The starting design is a 67-residue helical minibinder against a DUF4142 domain-containing protein from Bacteroidota. All statements about binding rest on the quality of predicted interfaces, and neither structures nor outcomes have been checked by experiment.

Target sequence: MKYRSLFFLYAITFLFACKTIEPNKNEVRVERKNAAKAEKGKVNKDIADFLVSAADGRMMGMKQGKLAVLKGTTSEIRAYGQLMESDQAKMLKVIKKLAKKRKITLPRIISAEKEDGFKDLTAKSDKAFDKKFIKMMKIDHKRDIKEFKNAREFNDPEIKAFAEEYLPMIQSHLDKLDGLKD

Starting design: MSERRRRRRELFREVEEAAEDNNESAAYRALYRLLDLEDDDDDDDDDDNAEFESLLDRGIEIADRIQ

The predicted pose of the binder on its target:
Amino acid sequence: MKYRSLFFLYAITFLFACKTIEPNKNEVRVERKNAAKAEKGKVNKDIADFLVSAADGRMMGMKQGKLAVLKGTTSEIRAYGQLMESDQAKMLKVIKKLAKKRKITLPRIISAEKEDGFKDLTAKSDKAFDKKFIKMMKIDHKRDIKEFKNAREFNDPEIKAFAEEYLPMIQSHLDKLDGLKD
Amino acid sequence: MSERRRRRRELFREVEEAAEDNNESAAYRALYRLLDLEDDDDDDDDDDNAEFESLLDRGIEIADRIQ
Repeated sequence: MKYRSLFFLYAITFLFACKTIEPNKNEVRVERKNAAKAEKGKVNKDIADFLVSAADGRMMGMKQGKLAVLKGTTSEIRAYGQLMESDQAKMLKVIKKLAKKRKITLPRIISAEKEDGFKDLTAKSDKAFDKKFIKMMKIDHKRDIKEFKNAREFNDPEIKAFAEEYLPMIQSHLDKLDGLKD
Repeated sequence: MSERRRRRRELFREVEEAAEDNNESAAYRALYRLLDLEDDDDDDDDDDNAEFESLLDRGIEIADRIQ
């Protein structure tokens, strides 16, 4: 049942292309390279997908953090932005090491979906910026928590240890959002 | 206004459909696009704003429960 659903999900993603944001060239290249390596048994595809998604999320979090430092209207939001810049960079450094060791190709820029969300956030100002930023952080960190929890189940001790080590940090990022309201 | 309300509801349904298919990636993609339809400054009335907040909160909950 779950295997059938997973296979079907990949097929549905392709069918929805006409209503979705097209992947950028970097996304297409990264997927193509990792899929080819996985077909040859040189890369675990599930681990590659996790590291690619995690890298994309860290790069986005750093960009959002920098923007919040510049545009946040309260010292609390600007401080949260600084936290995103530092903590997301720390995780990205580890992700790069894990991927290099496994010969997994990582994206160099954020995904087209994230770039579109980032452009919308950049267009906001004053309280509208603060409001969108907090909502994006909530969605992003909940997504991260689910992805990192799933990564604990991979048959790879280093990936499992990485996910376990950083889940408390991600949870702390999510919890701190409650203090940023208003 | 009517178009934005319709598009918001479509994106929420996309979150639901992704969840039924156990497609976490598609669910969060739809959530991001739903969030981008928040109108903060010009033409939404209180009822439209309340509906948007409800759809967003429900969408986040649905995506969070995907196994």

The binder lays helices 2 and 3 across the target. Its Tyr28, Tyr32, Leu35 and Ile60 cover a patch around target Met136 and Ile139, while its acidic side chains pair with the surrounding lysines. Below, residues not marked as the target's belong to the binder.

## Round 1: Glu53Asp

Glu53, in helix 3, forms a salt bridge with target Lys135. With Glu53Asp, predicted binding moves downward, and the starting design remains the incumbent. The variant has no reliable pose. Since the charge is kept, the shorter reach is the likely problem.

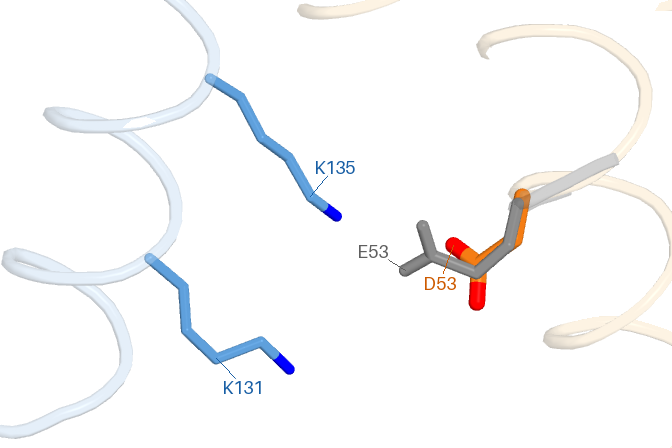
Glu53Asp near target Lys131 and Lys135, with the old side chain gray, the new one orange and target residues blue. Each close-up shows one of several predicted models, with close polar atoms joined by dashes; some don't hold up in repeat predictions, and the text doesn't count them.

## Round 2: Tyr32Pro

Tyr32, in helix 2, lies against target Lys114, Met136 and Ile139 and hydrogen-bonds to target Asp140. Compared with the incumbent, Tyr32Pro is predicted to reduce affinity sharply and is dropped. No convincing complex emerges, probably because proline both removes the ring and disrupts the helix.

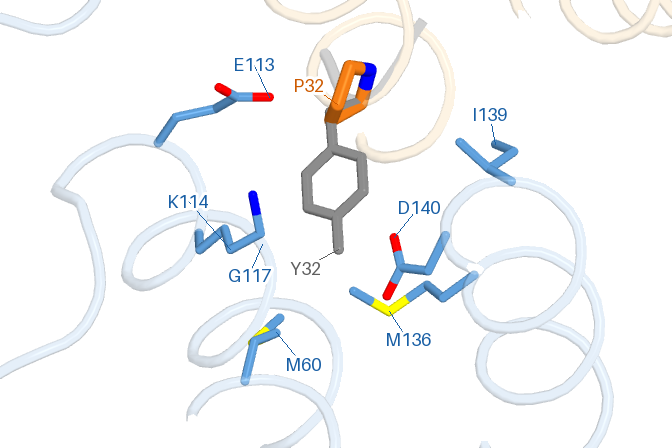
Tyr32Pro, overlaid on the earlier pose, near target Met136, Ile139 and Asp140.

## Round 3: Glu38Gln

Loop residue Glu38 also pairs with target Lys135. Glu38Gln seems to enhance predicted affinity and is carried forward. Gln38 rests on target Lys132 and makes backbone-mediated hydrogen bonds with target Lys124 and Ala128, while Asp57 picks up target Lys135. The neutral amide may let the loop settle elsewhere while the lysine stays paired.

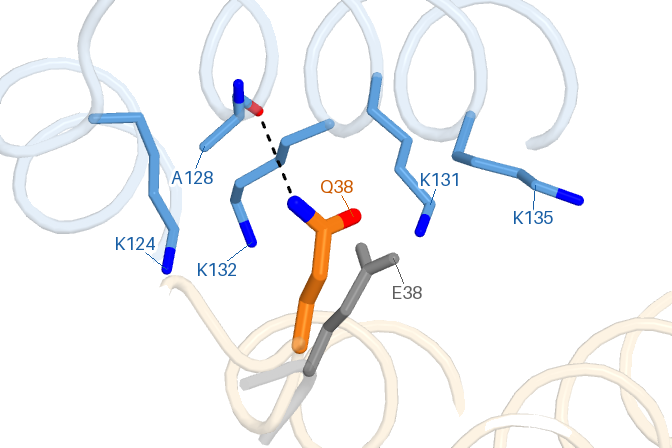
Glu38Gln with target Lys124, Ala128, Lys132 and Lys135.

## Round 4: Arg29Ile

Arg29, in helix 2, leans on target Glu113. The Arg29Ile variant is expected to roughly keep the affinity of the incumbent, which stays. Ile29 touches target Ile21 as well as Glu113, but the pose shifts and Tyr32 loses its packing against target Asp140. The gains and losses may cancel.

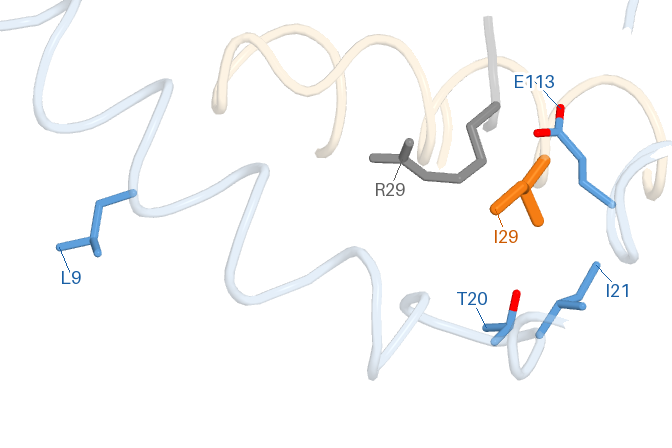
Arg29Ile with target Thr20, Ile21 and Glu113.

## Round 5: Glu10Arg + Leu31Tyr

Glu10, in helix 1, pairs with target Lys19, and Leu31, in helix 2, contacts target Ile139. Judged against the incumbent, Glu10Arg + Leu31Tyr confers greatly diminished predicted binding and is discarded. The pose is uncertain. Charge reversal beside a lysine, crowding by the larger ring, or both could be responsible.

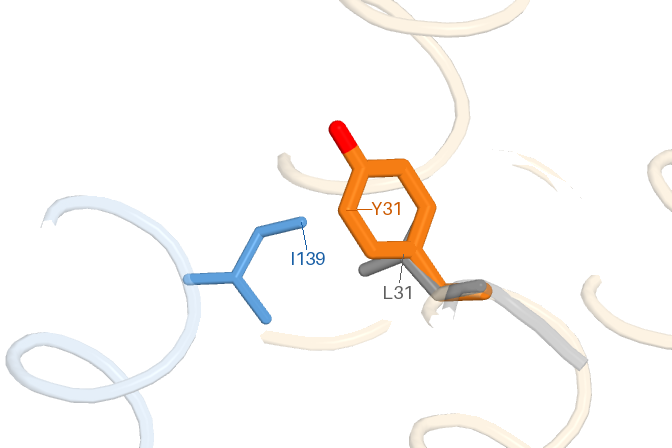
Leu31Tyr, overlaid on the earlier pose, beside target Ile139.

## Round 6: Glu17Gln + Asp46Ser

Neither Glu17 in helix 1 nor Asp46 in helix 3 touches the target consistently. Given Glu17Gln + Asp46Ser, modelled binding rises substantially, and both replacements are kept.

The new residues also lack lasting contacts, but the pose shifts. Ser25 hydrogen-bonds to target Glu113, Arg29 reaches target Ile21 and Asp116, and Asp36 moves away from the like charge of that aspartate. Better charge pairing may explain the gain, though the contacts do not show how either replacement brings it about.

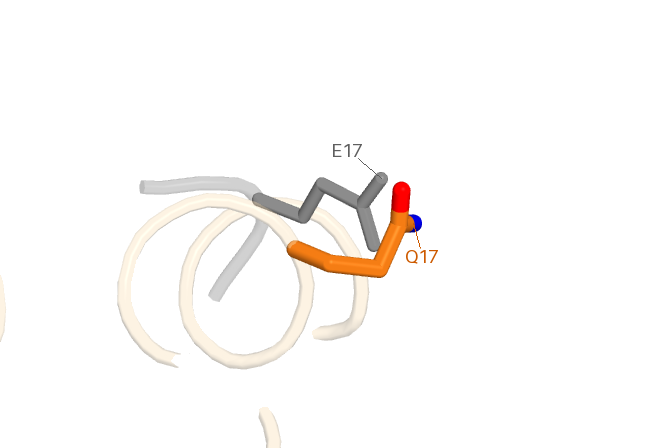
Glu17Gln, with no target residue near enough to draw.

## Round 7: Leu37Thr

Leu37, in helix 2, has no stable target contact. For Leu37Thr, the direction of predicted binding is steeply downward, so leucine stays. Thr37 has no stable contact either, but the binder shifts and loses the recently gained Ser25 and Arg29 interactions. A β-branched residue may unsettle the helix or the binder's own packing.

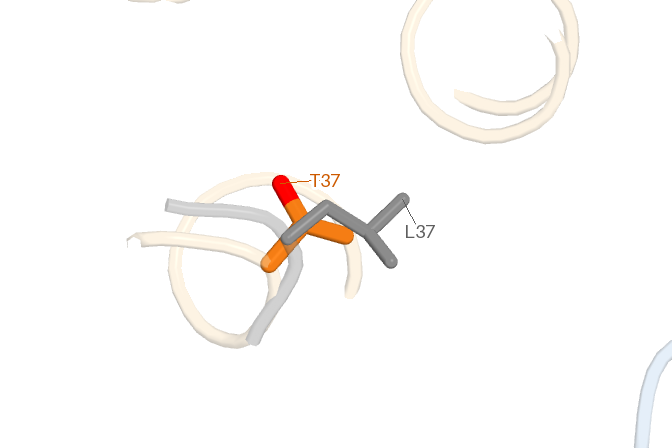
Leu37Thr, with the old binder overlaid on the new pose and no target residue in range.

## Round 8: Asp42Pro

Loop residue Asp42 only grazes target Lys127 and Lys131. Relative to the incumbent, Asp42Pro is predicted to reduce affinity and is set aside. Proline sits more closely against both lysines, yet the shifted pose breaks the Arg29 salt bridge and returns Asp36 toward target Asp116, which plausibly outweighs the local gain.

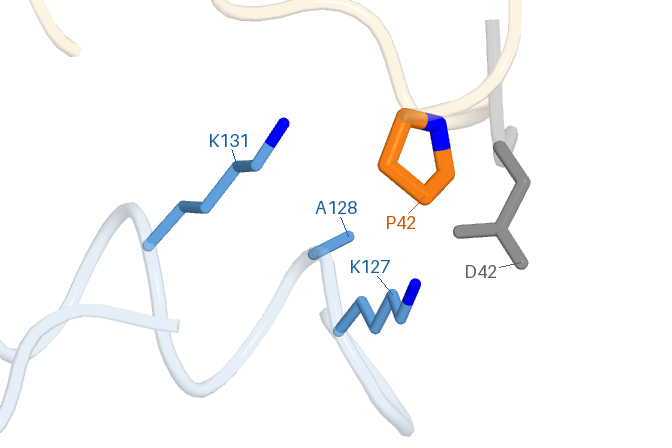
Asp42Pro near target Lys127 and Lys131, with the old binder overlaid on the new pose.

## Round 9: Leu35Glu + Asp36Tyr

In helix 2, Leu35 nestles among target Lys132, Lys135, Met136 and Ile139. Asp36 bridges target Lys124 and Lys132, close to target Asp120. Leu35Glu + Asp36Tyr seems to diminish computed affinity severely and is not kept. The binder cannot be placed with confidence. Burying a charge and removing salt bridges could each be costly.

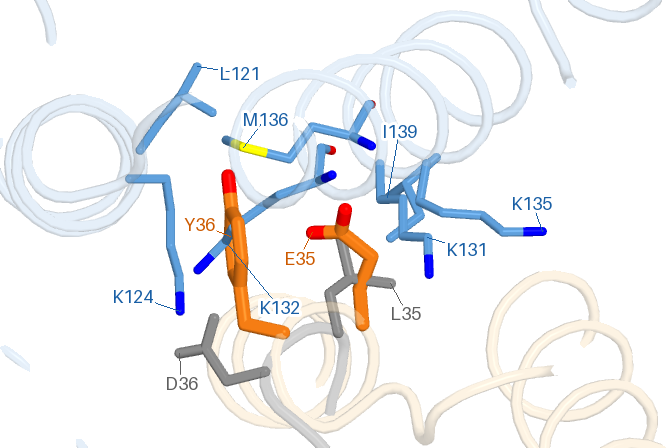
Leu35Glu + Asp36Tyr, overlaid on the earlier pose, near target Lys124, Lys132, Met136 and Ile139.

## Round 10: Ile60Thr

Ile60, in helix 3, presses against target Ile139 and Lys142. The Ile60Thr variant is expected to lose much affinity, so isoleucine stays. Threonine hardly reaches either residue, and Tyr32 and Leu56 also lose target Ile139. The smaller, polar side chain appears to loosen the whole hydrophobic cluster.

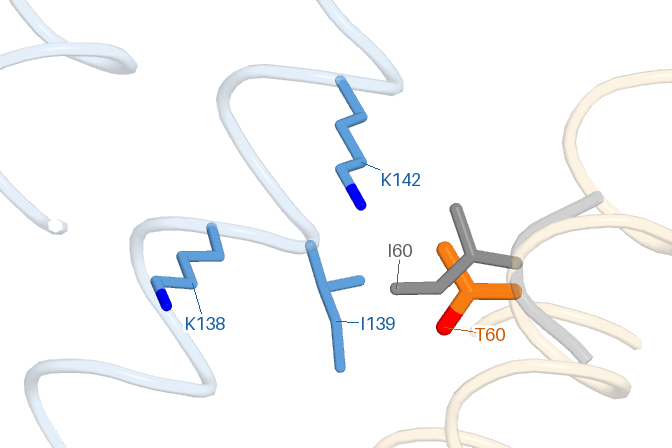
Ile60Thr with target Lys138, Ile139 and Lys142.

## Round 11: Leu56Arg

One helical turn away, Leu56 covers target Lys135 and Ile139. Set against the incumbent, Leu56Arg confers far weaker predicted binding and is dropped. There is no dependable pose, but a positive charge probably suits neither the neighboring lysine nor the hydrophobic patch.

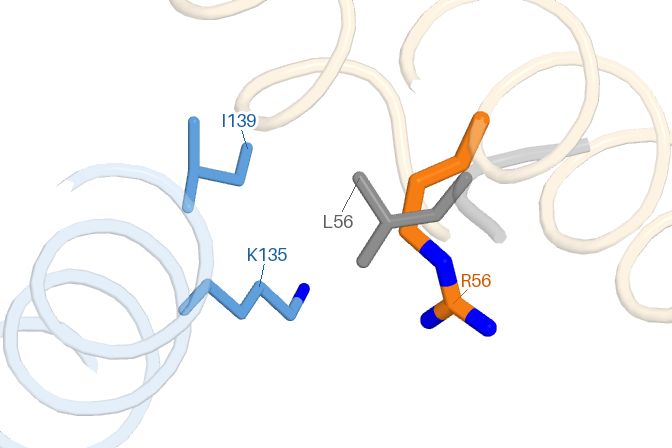
Leu56Arg with target Lys135 and Ile139.

## Round 12: Asn22His + Asp36Glu

Loop residue Asn22 has no regular target partner, while Asp36 pairs with target Lys124 and Lys132. Given Asn22His + Asp36Glu, modelled binding drops, and the incumbent stands. His22 finds no partner either. In a shifted pose, Glu36 loses both salt bridges and lies by target Asp116 and Asp120. The longer acid is the likelier cause, though it is not tested alone.

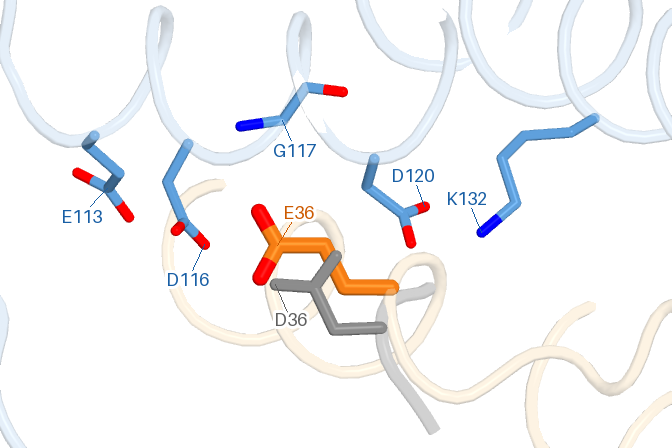
Asp36Glu near target Asp116, Asp120 and Lys132, with the old binder overlaid on the new pose.

## Round 13: Ser25Val + Asp64Leu

Ser25, in helix 2, hydrogen-bonds to target Glu113, and Asp64, in helix 3, touches target Lys146 and forms a backbone hydrogen bond with it. With Ser25Val + Asp64Leu, predicted binding moves upward, and the pair joins the incumbent.

Val25 lies against target Ile21 and Glu113, while Leu64 keeps the old contacts and adds target Lys142. Extra nonpolar packing at either site may outweigh the loss of a salt bridge between Glu24 and target Lys146.

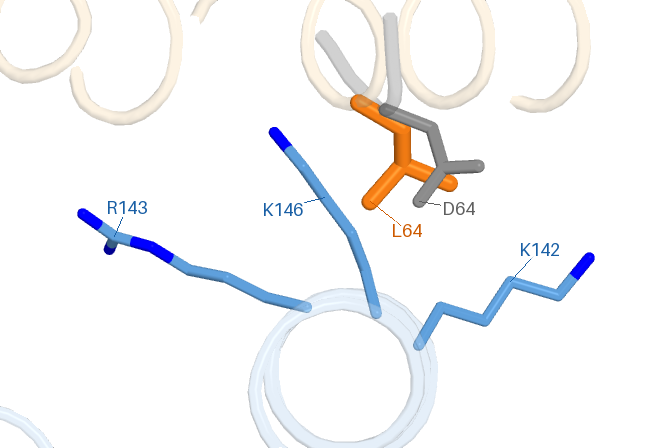
Asp64Leu with target Lys142, Arg143 and Lys146.

## Round 14: Asp41Glu + Glu53Thr

Loop residue Asp41 brushes target Lys127 and Lys131, and Glu53 still pairs with target Lys135. Compared with the incumbent, Asp41Glu + Glu53Thr is predicted to reduce affinity and is discarded. Glu41 only skims target Lys131, and Thr53 loses the salt bridge. Together with round 1, this suggests that position 53 needs both the charge and the length of glutamate, though Glu41 may contribute.

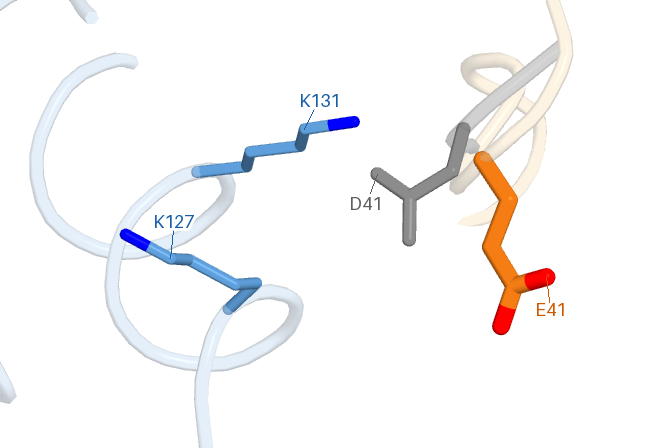
Asp41Glu with target Lys127 and Lys131.

## Round 15: Gln67Ile

The C-terminal Gln67 makes no persistent target contact. Gln67Ile seems to leave predicted affinity about intact and is not adopted. Ile67 meets target Arg143, Lys146, Glu147 and Asn150. However, Ile66 loses its backbone hydrogen bond to target Lys146 and Glu24 nears the like charge of target Glu147, perhaps offsetting the new contacts.

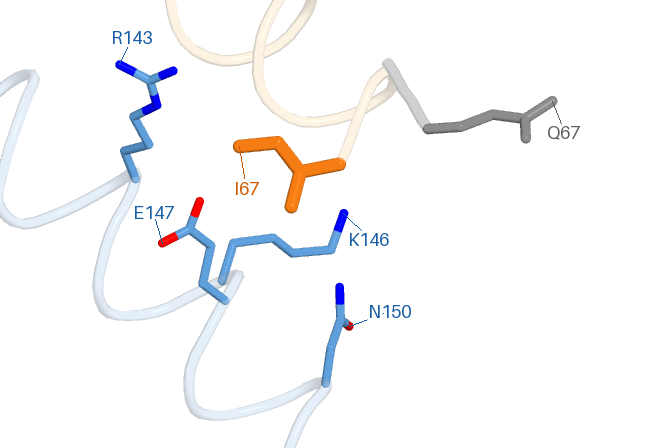
Gln67Ile with target Arg143, Lys146, Glu147 and Asn150.

## Round 16: Arg29Lys + Tyr32Arg

Arg29 touches target Ile21 and pairs with target Asp116. Tyr32 covers target Gly117, Met136 and Ile139 and hydrogen-bonds to target Asp140. The Arg29Lys + Tyr32Arg variant is expected to lose a great deal of affinity and is dropped. No trustworthy pose results. Losing the ring is a plausible cause, as in round 2, but the shorter lysine may also matter.

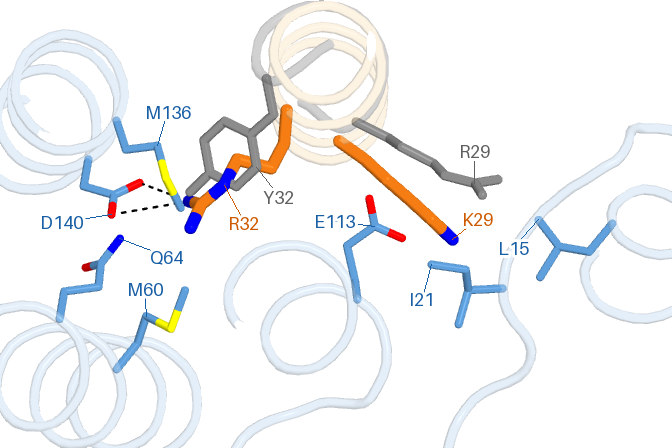
Arg29Lys + Tyr32Arg with target Ile21, Glu113, Met136 and Asp140.

## The resulting design

The best design carries Glu17Gln + Ser25Val + Glu38Gln + Asp46Ser + Asp64Leu. It is predicted to bind far better than the start, with a confidently modelled interface.

Final sequence: MSERRRRRRELFREVEQAAEDNNEVAAYRALYRLLDLQDDDDDDDSDDNAEFESLLDRGIEIALRIQ

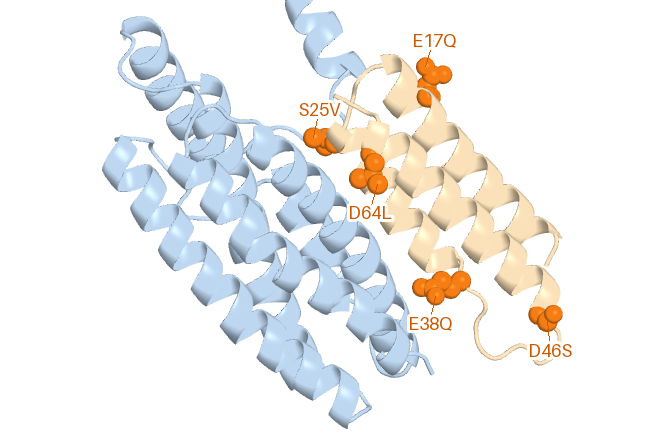
The final complex, with the target pale blue, the binder pale orange and side chains that differ from the start as orange spheres.

## What the target wants

The predictions favor a hydrophobic cluster around target Met136 and Ile139, made of Tyr28, Leu31, Tyr32, Leu35, Leu56 and Ile60, with Tyr32 also hydrogen-bonding to target Asp140. Around it they favor charges with a suitable reach: Glu53 to target Lys135, Asp36 to target Lys124 and Lys132, and Arg29 to target Asp116. At the edges they prefer neutral glutamine at 38 and, tested only as pairs, nonpolar Val25 with Leu64 and uncharged Gln17 with Ser46 away from the interface.

They disfavor proline, charges or small polar residues in the cluster, and shortening Glu53. Leu37 is best kept although it has no steady target contact, and added contacts in the loop or tail bring no predicted gain when existing interactions are lost in exchange.